The target is an SCP2 domain-containing protein from Curtobacterium.

Target sequence: MPEIMEVRDVLAVIRPAVLAMLHPHEAATLQLFLIDVGDSVRAWDNSWTPLQDDDVVIDGSAMARWRILREHGGSGSLHIEGGTDELVAAVQSDLQDFIACSRRTWGELRPLPPR

Starting nanobody, numbered sequentially rather than by an antibody scheme: EVQLVESGGGVVQPGGSLRLSCAASGFYFSSYPMYWYRQAAGIERELIASISFKGNAYYVDSVKGRFTISRDNSENTMYLQMNSLRAEDTGLYYCARPNSFFFGPLDPNDPNYFYWGQGTLVTVSS

This is the structural model for those sequences.
Amino acid sequence: MPEIMEVRDVLAVIRPAVLAMLHPHEAATLQLFLIDVGDSVRAWDNSWTPLQDDDVVIDGSAMARWRILREHGGSGSLHIEGGTDELVAAVQSDLQDFIACSRRTWGELRPLPPR
Amino acid sequence: EVQLVESGGGVVQPGGSLRLSCAASGFYFSSYPMYWYRQAAGIERELIASISFKGNAYYVDSVKGRFTISRDNSENTMYLQMNSLRAEDTGLYYCARPNSFFFGPLDPNDPNYFYWGQGTLVTVSS
């Protein structure tokens, strides 16, 4: 079943999920936004131009980008058609990878929050 | 965790064909671009092809027209069809997935920003 959301609604779902995995001092630095995936074969190019809050998101059309403690990262494409729980789980899995790949002081595995 | 397992390498005569596979697990495969790299003896790994999660492909000039990258998101598998193989195609072929740190403003050719498979060996005997 296709689903359409606005950027603000996607952020309202994923922002609490991201914050739930961060220590307070990390959370205080969080910048979180969505970008358009586009059709480019270079989906990994370093575009950080945020989508606007009222832009439309369909399944797989956007990626999350974040900055935490001056480190930059992001998610793969966001699959909103699978429902809120799947979206949250995917973002939290990507954030866990990001934390594990960051500087050594970050390099801890963090448990995912309860559903 | 993220696992990538290449297969399909072997020994082939010049002009022959091989099809490589990369079986992926431990992540939502359809959410990521995927990459093929190769490494010849004494040379750094080099990107040869990439595929977006929508299926759009990029190739370096040396393989364009001879290699075809594809993906099957329902099988969590990426493929590389290699035709008209040449001696210079000999090497270890790796599939790669960007890690979440890769999506920052960093050099996308830095191997520290990918998850890698073990590689599969392709030998084109001249």

Nothing here has been measured: all structures and effects on binding are a model's predictions.

The first variant carries F53M, in the binder's CDR2, and is predicted to improve binding. Phenylalanine rests against target V37, M63 and S77; methionine keeps V37 and M63, while binder Y58 gains a hydrogen bond to target R42. A flexible side chain may fit this hydrophobic patch better than a rigid ring. This variant becomes the template, the running best on which mutations are made and judged.

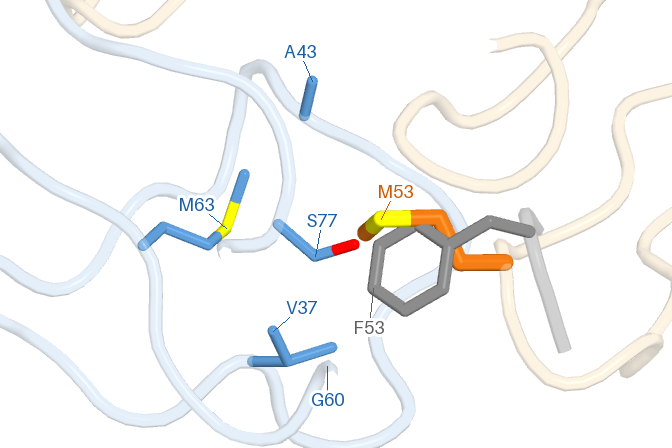
F53M, with the old side chain in gray, the new in orange, and target V37, A43, M63 and S77 in blue. Each close-up shows one of several predicted models, with close polar atoms joined by dashes; some don't hold up in repeat predictions, and the text doesn't count them.

Y58F, also in CDR2, is predicted to be tolerated, and the template stays. The ring still lies against target V41 and R42, but the hydrogen bond to R42 goes, as does binder S52's contact with V41. The hydroxyl therefore seems to contribute little.

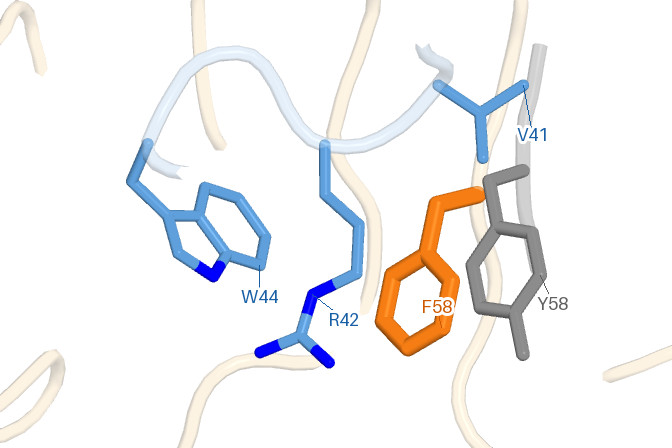
Y58F beside target V41, R42 and W44.

In CDR1, Y32Q is predicted to be severely damaging. Tyrosine sits against target G76 and hydrogen-bonds to D94, whereas the variant cannot be placed reliably on the target. Glutamine can also form hydrogen bonds, but probably lacks the reach and flat surface needed here.

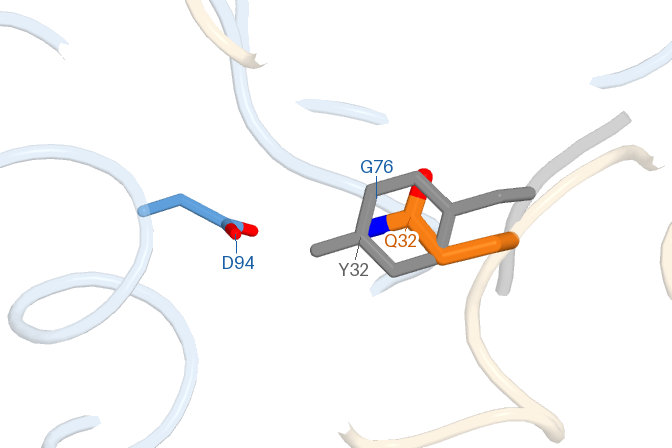
Y32Q with target G76 and D94.

For N99D, in CDR3, the predicted effect is strongly negative. Asparagine only grazes target C101, yet with aspartate no dependable binding arrangement emerges. Repulsion between the new negative charge and nearby target D97 is a plausible cause.

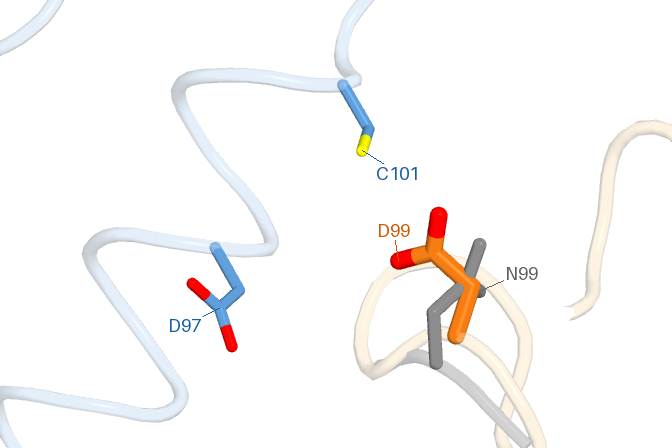
N99D near target D97 and C101.

The CDR3 mutation F102L is predicted to be neutral and is not kept. Phenylalanine contacts target A43 and W44, and leucine retains W44. Hydrogen bonds appear from binder Y28 to target E86 and from binder S31 to target S77, possibly offsetting any loss.

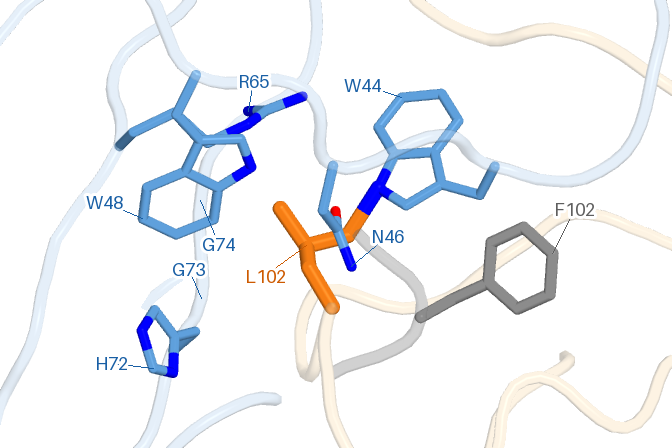
F102L amid target W44, W48, R65 and H72.

Y28W, in CDR1, leaves predicted binding about level, so the template is unchanged. Either ring leans on target A90, and the larger one finds no new partner. Elsewhere, binder S52 loses target V41 and binder Y58 loses its hydrogen bond to R42, at little apparent cost.

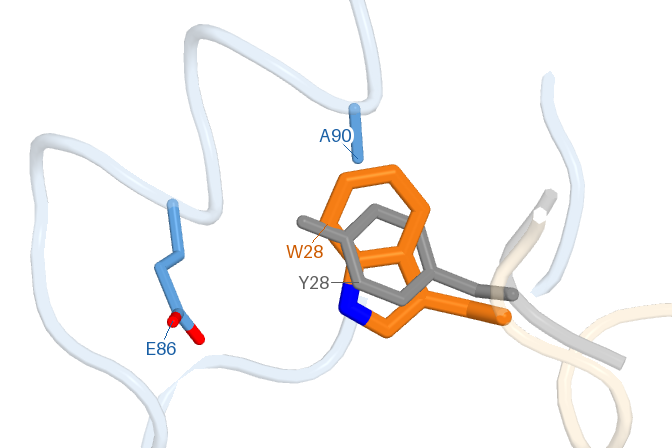
Y28W with target E86 and A90.

Y32F is predicted to impair binding sharply. Phenylalanine preserves the ring that meets target G76 but cannot hydrogen-bond to D94, and the model finds no convincing complex. Since only the hydroxyl is removed, this points to the D94 bond as an anchor of the interface.

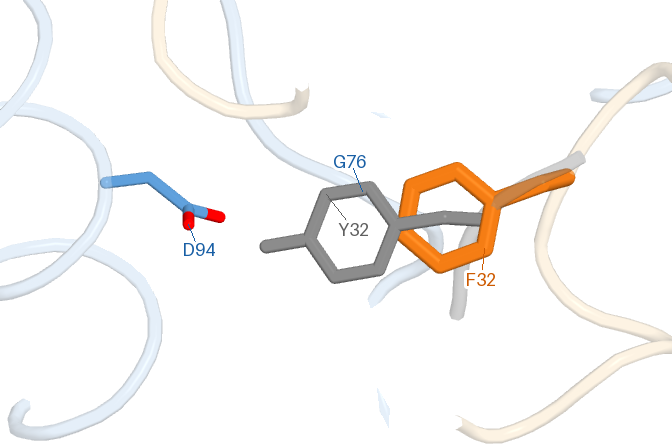
Y32F beside target G76 and D94.

Y58W is predicted to be tolerated, without a gain that would carry it forward. Tryptophan covers target V41 and R42 as tyrosine does, minus the hydrogen bond. The aromatic side chains appear interchangeable here.

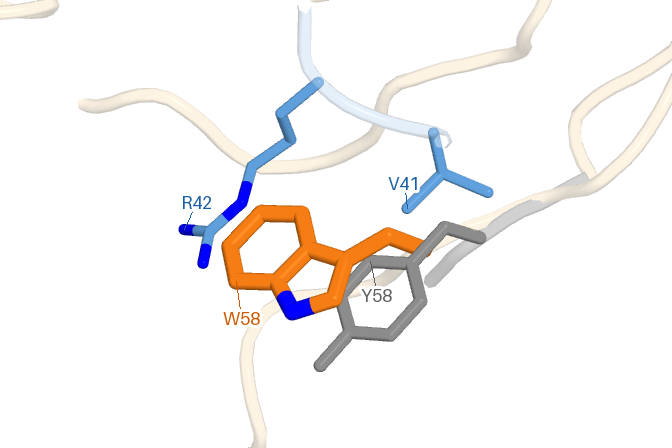
Y58W with target V41 and R42.

Y58I is predicted to be advantageous and joins the template. Isoleucine gives up target R42 entirely but stays on V41, which binder S50 now reaches too. A compact, branched side chain may let the binder close more snugly around this valine than a ring allows.

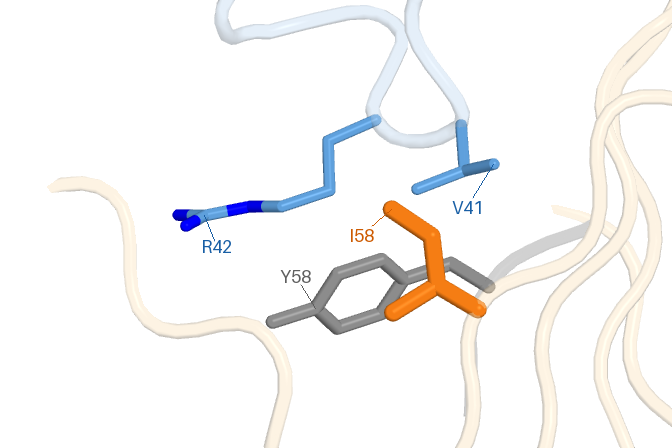
Y58I with target V41 and R42.

With F102N, predicted binding is essentially unchanged, and the template keeps phenylalanine. The ring's packing against target W44 dwindles to a glancing touch, while binder Y115 gains packing against target D97. Together with the leucine variant, this suggests that a large hydrophobic side chain is optional here.

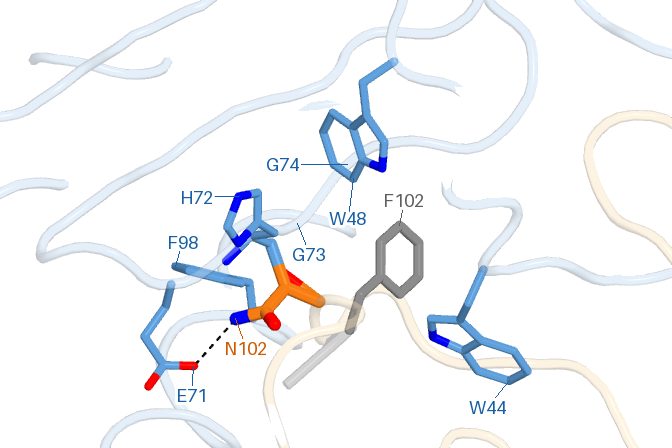
F102N amid target W44, E71, H72 and F98.

The predicted effect of Y28H is negative. In this template, tyrosine hydrogen-bonds to target E86 and contacts A90; histidine exchanges both for contact with target H79. Tryptophan manages without an E86 bond, so the smaller ring's loss of A90 may be the better explanation.

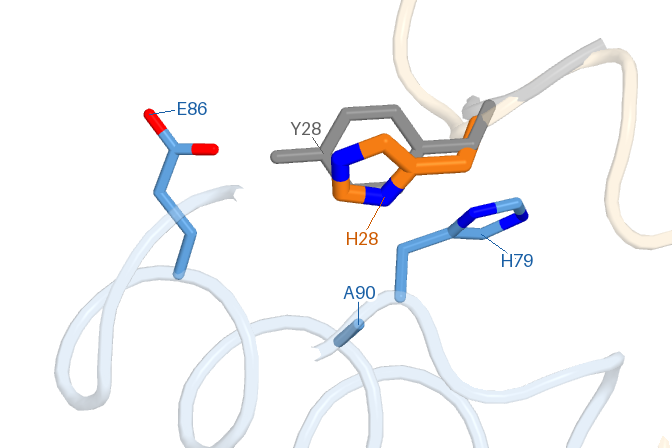
Y28H with target H79, E86 and A90.

R97L, at the base of CDR3, is predicted to be highly damaging. Arginine makes only marginal contact with target D94 and D97, but the leucine variant has no trustworthy bound position. Charges attract without tight packing, so arginine probably complements this acidic patch in a way leucine cannot.

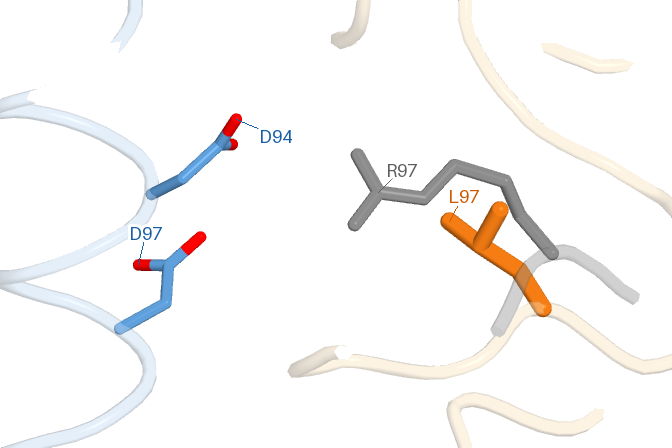
R97L near target D94 and D97.

F114W, late in CDR3, is predicted to be neutral and is left out of the template. Phenylalanine just brushes target W44, and tryptophan has no consistent target partner, although binder Y115 gains packing against target D97. The position appears peripheral.

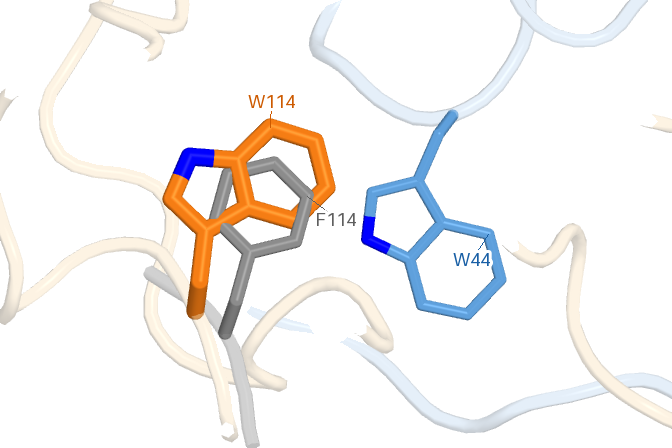
F114W with target W44.

In CDR1, S31R is predicted to impair binding greatly. Serine nestles against target G76 and S77 and hydrogen-bonds to H79 and the S77 backbone. Arginine keeps the bond between backbones and touches H79, but loses the other bonds and the close fit to the loop. It is probably too bulky, and a new contact between binder Y35 and target W44 does not compensate.

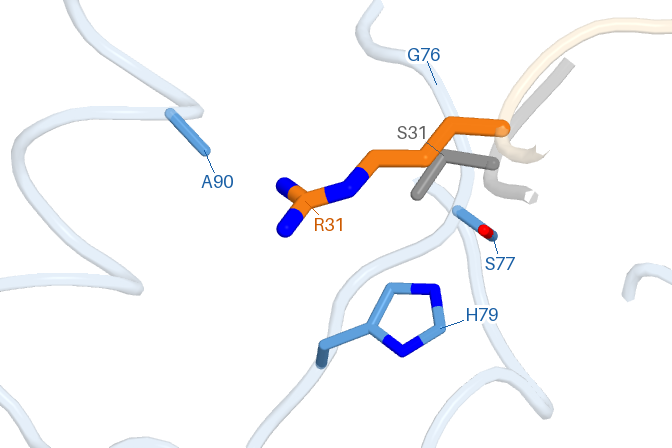
S31R beside target G76, S77, H79 and A90.

The CDR3 mutation F101P has a strongly negative predicted effect. Phenylalanine lies against target E71, F98, C101 and S102, while the proline variant yields no reliable complex. Proline both removes a broad hydrophobic surface and constrains the backbone, and either change could be responsible.

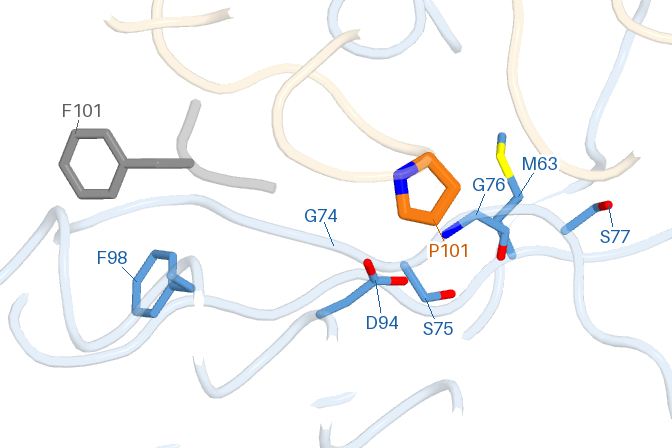
F101P laid onto the template's pose, with target G74, S75, D94 and F98.

N99K is predicted to improve binding and is carried forward. In place of asparagine's faint contact with target C101, lysine lies against target D97, as does binder Y115. With aspartate faring so poorly at the same position, charge complementarity is the likely reason, although no salt bridge is modelled for the lysine.

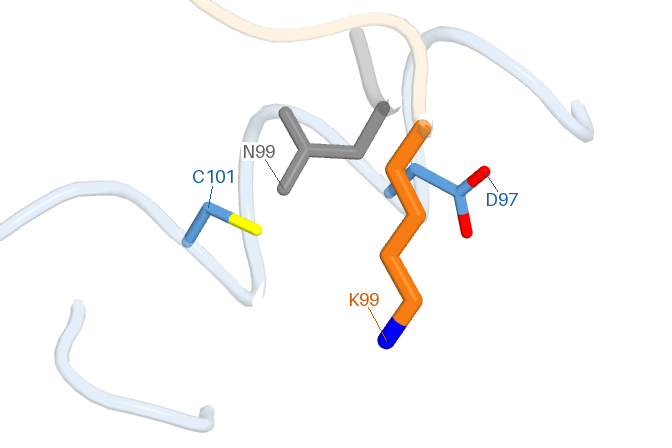
N99K near target D97 and C101.

Next door, S100L is predicted to be very damaging. Serine contacts and hydrogen-bonds to target D94; leucine instead meets target W44, G74 and S75. Binder P98 and F103 gain contacts, but binder Y28 loses target H79 and E86, and binder S31 loses a hydrogen bond to S77. The added bulk seems to sacrifice a polar anchor and disturb CDR1 as well.

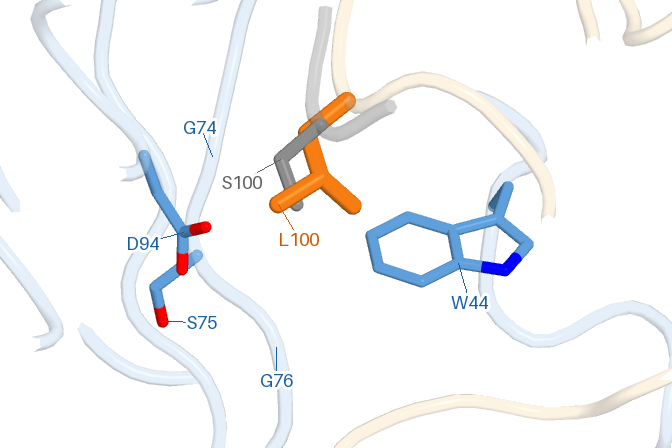
S100L amid target W44, G74, S75 and D94.

M53F, which restores the starting residue, is predicted to impair binding, so methionine stays. Both side chains contact target V37 and M63, and binder S52 even gains contact with target D39. These contacts do not explain the decline, but it agrees with the earlier comparison at this position.

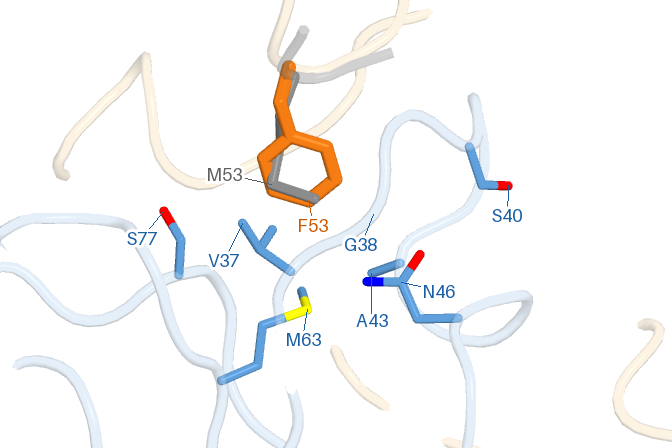
M53F with target V37, A43, M63 and S77.

The best design overall combines F53M, Y58I and N99K. Its predicted binding is far better than that of the starting nanobody, with moderate confidence in the modelled interface.

Final sequence: EVQLVESGGGVVQPGGSLRLSCAASGFYFSSYPMYWYRQAAGIERELIASISMKGNAIYVDSVKGRFTISRDNSENTMYLQMNSLRAEDTGLYYCARPKSFFFGPLDPNDPNYFYWGQGTLVTVSS

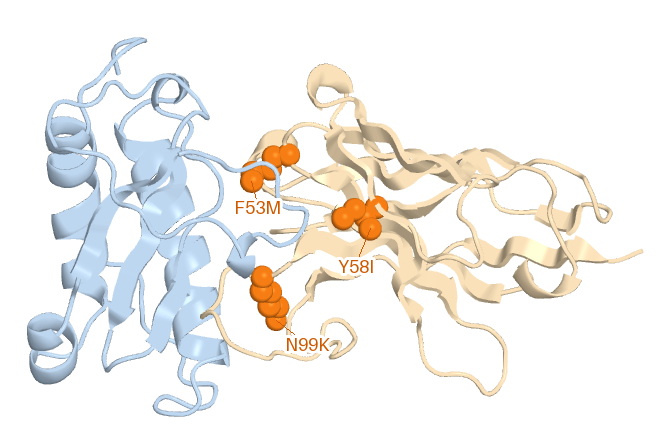
The final complex, with the target pale blue, the binder pale orange and the side chains changed by F53M, Y58I and N99K as orange spheres.

The predictions favor a binder that meets the target's acidic D94 and D97 with hydrogen-bond donors and positive charge: tyrosine at binder position 32, serine at 100, arginine at 97 and lysine at 99. They also favor a small polar residue at 31, against the target's G76 and S77, and phenylalanine at 101, against its F98 and C101. In CDR2, nonaromatic hydrophobic side chains do best, with methionine at 53 on target V37 and M63, and isoleucine at 58 on target V41.

Binder positions 102 and 114 tolerate the substitutions tried, and 28 accepts tyrosine or tryptophan more readily than histidine. The changes to avoid, on these predictions, are removing the hydroxyl at 32 or the positive charge at 97, placing an acid at 99, adding bulk at 31 or 100, and putting proline at 101.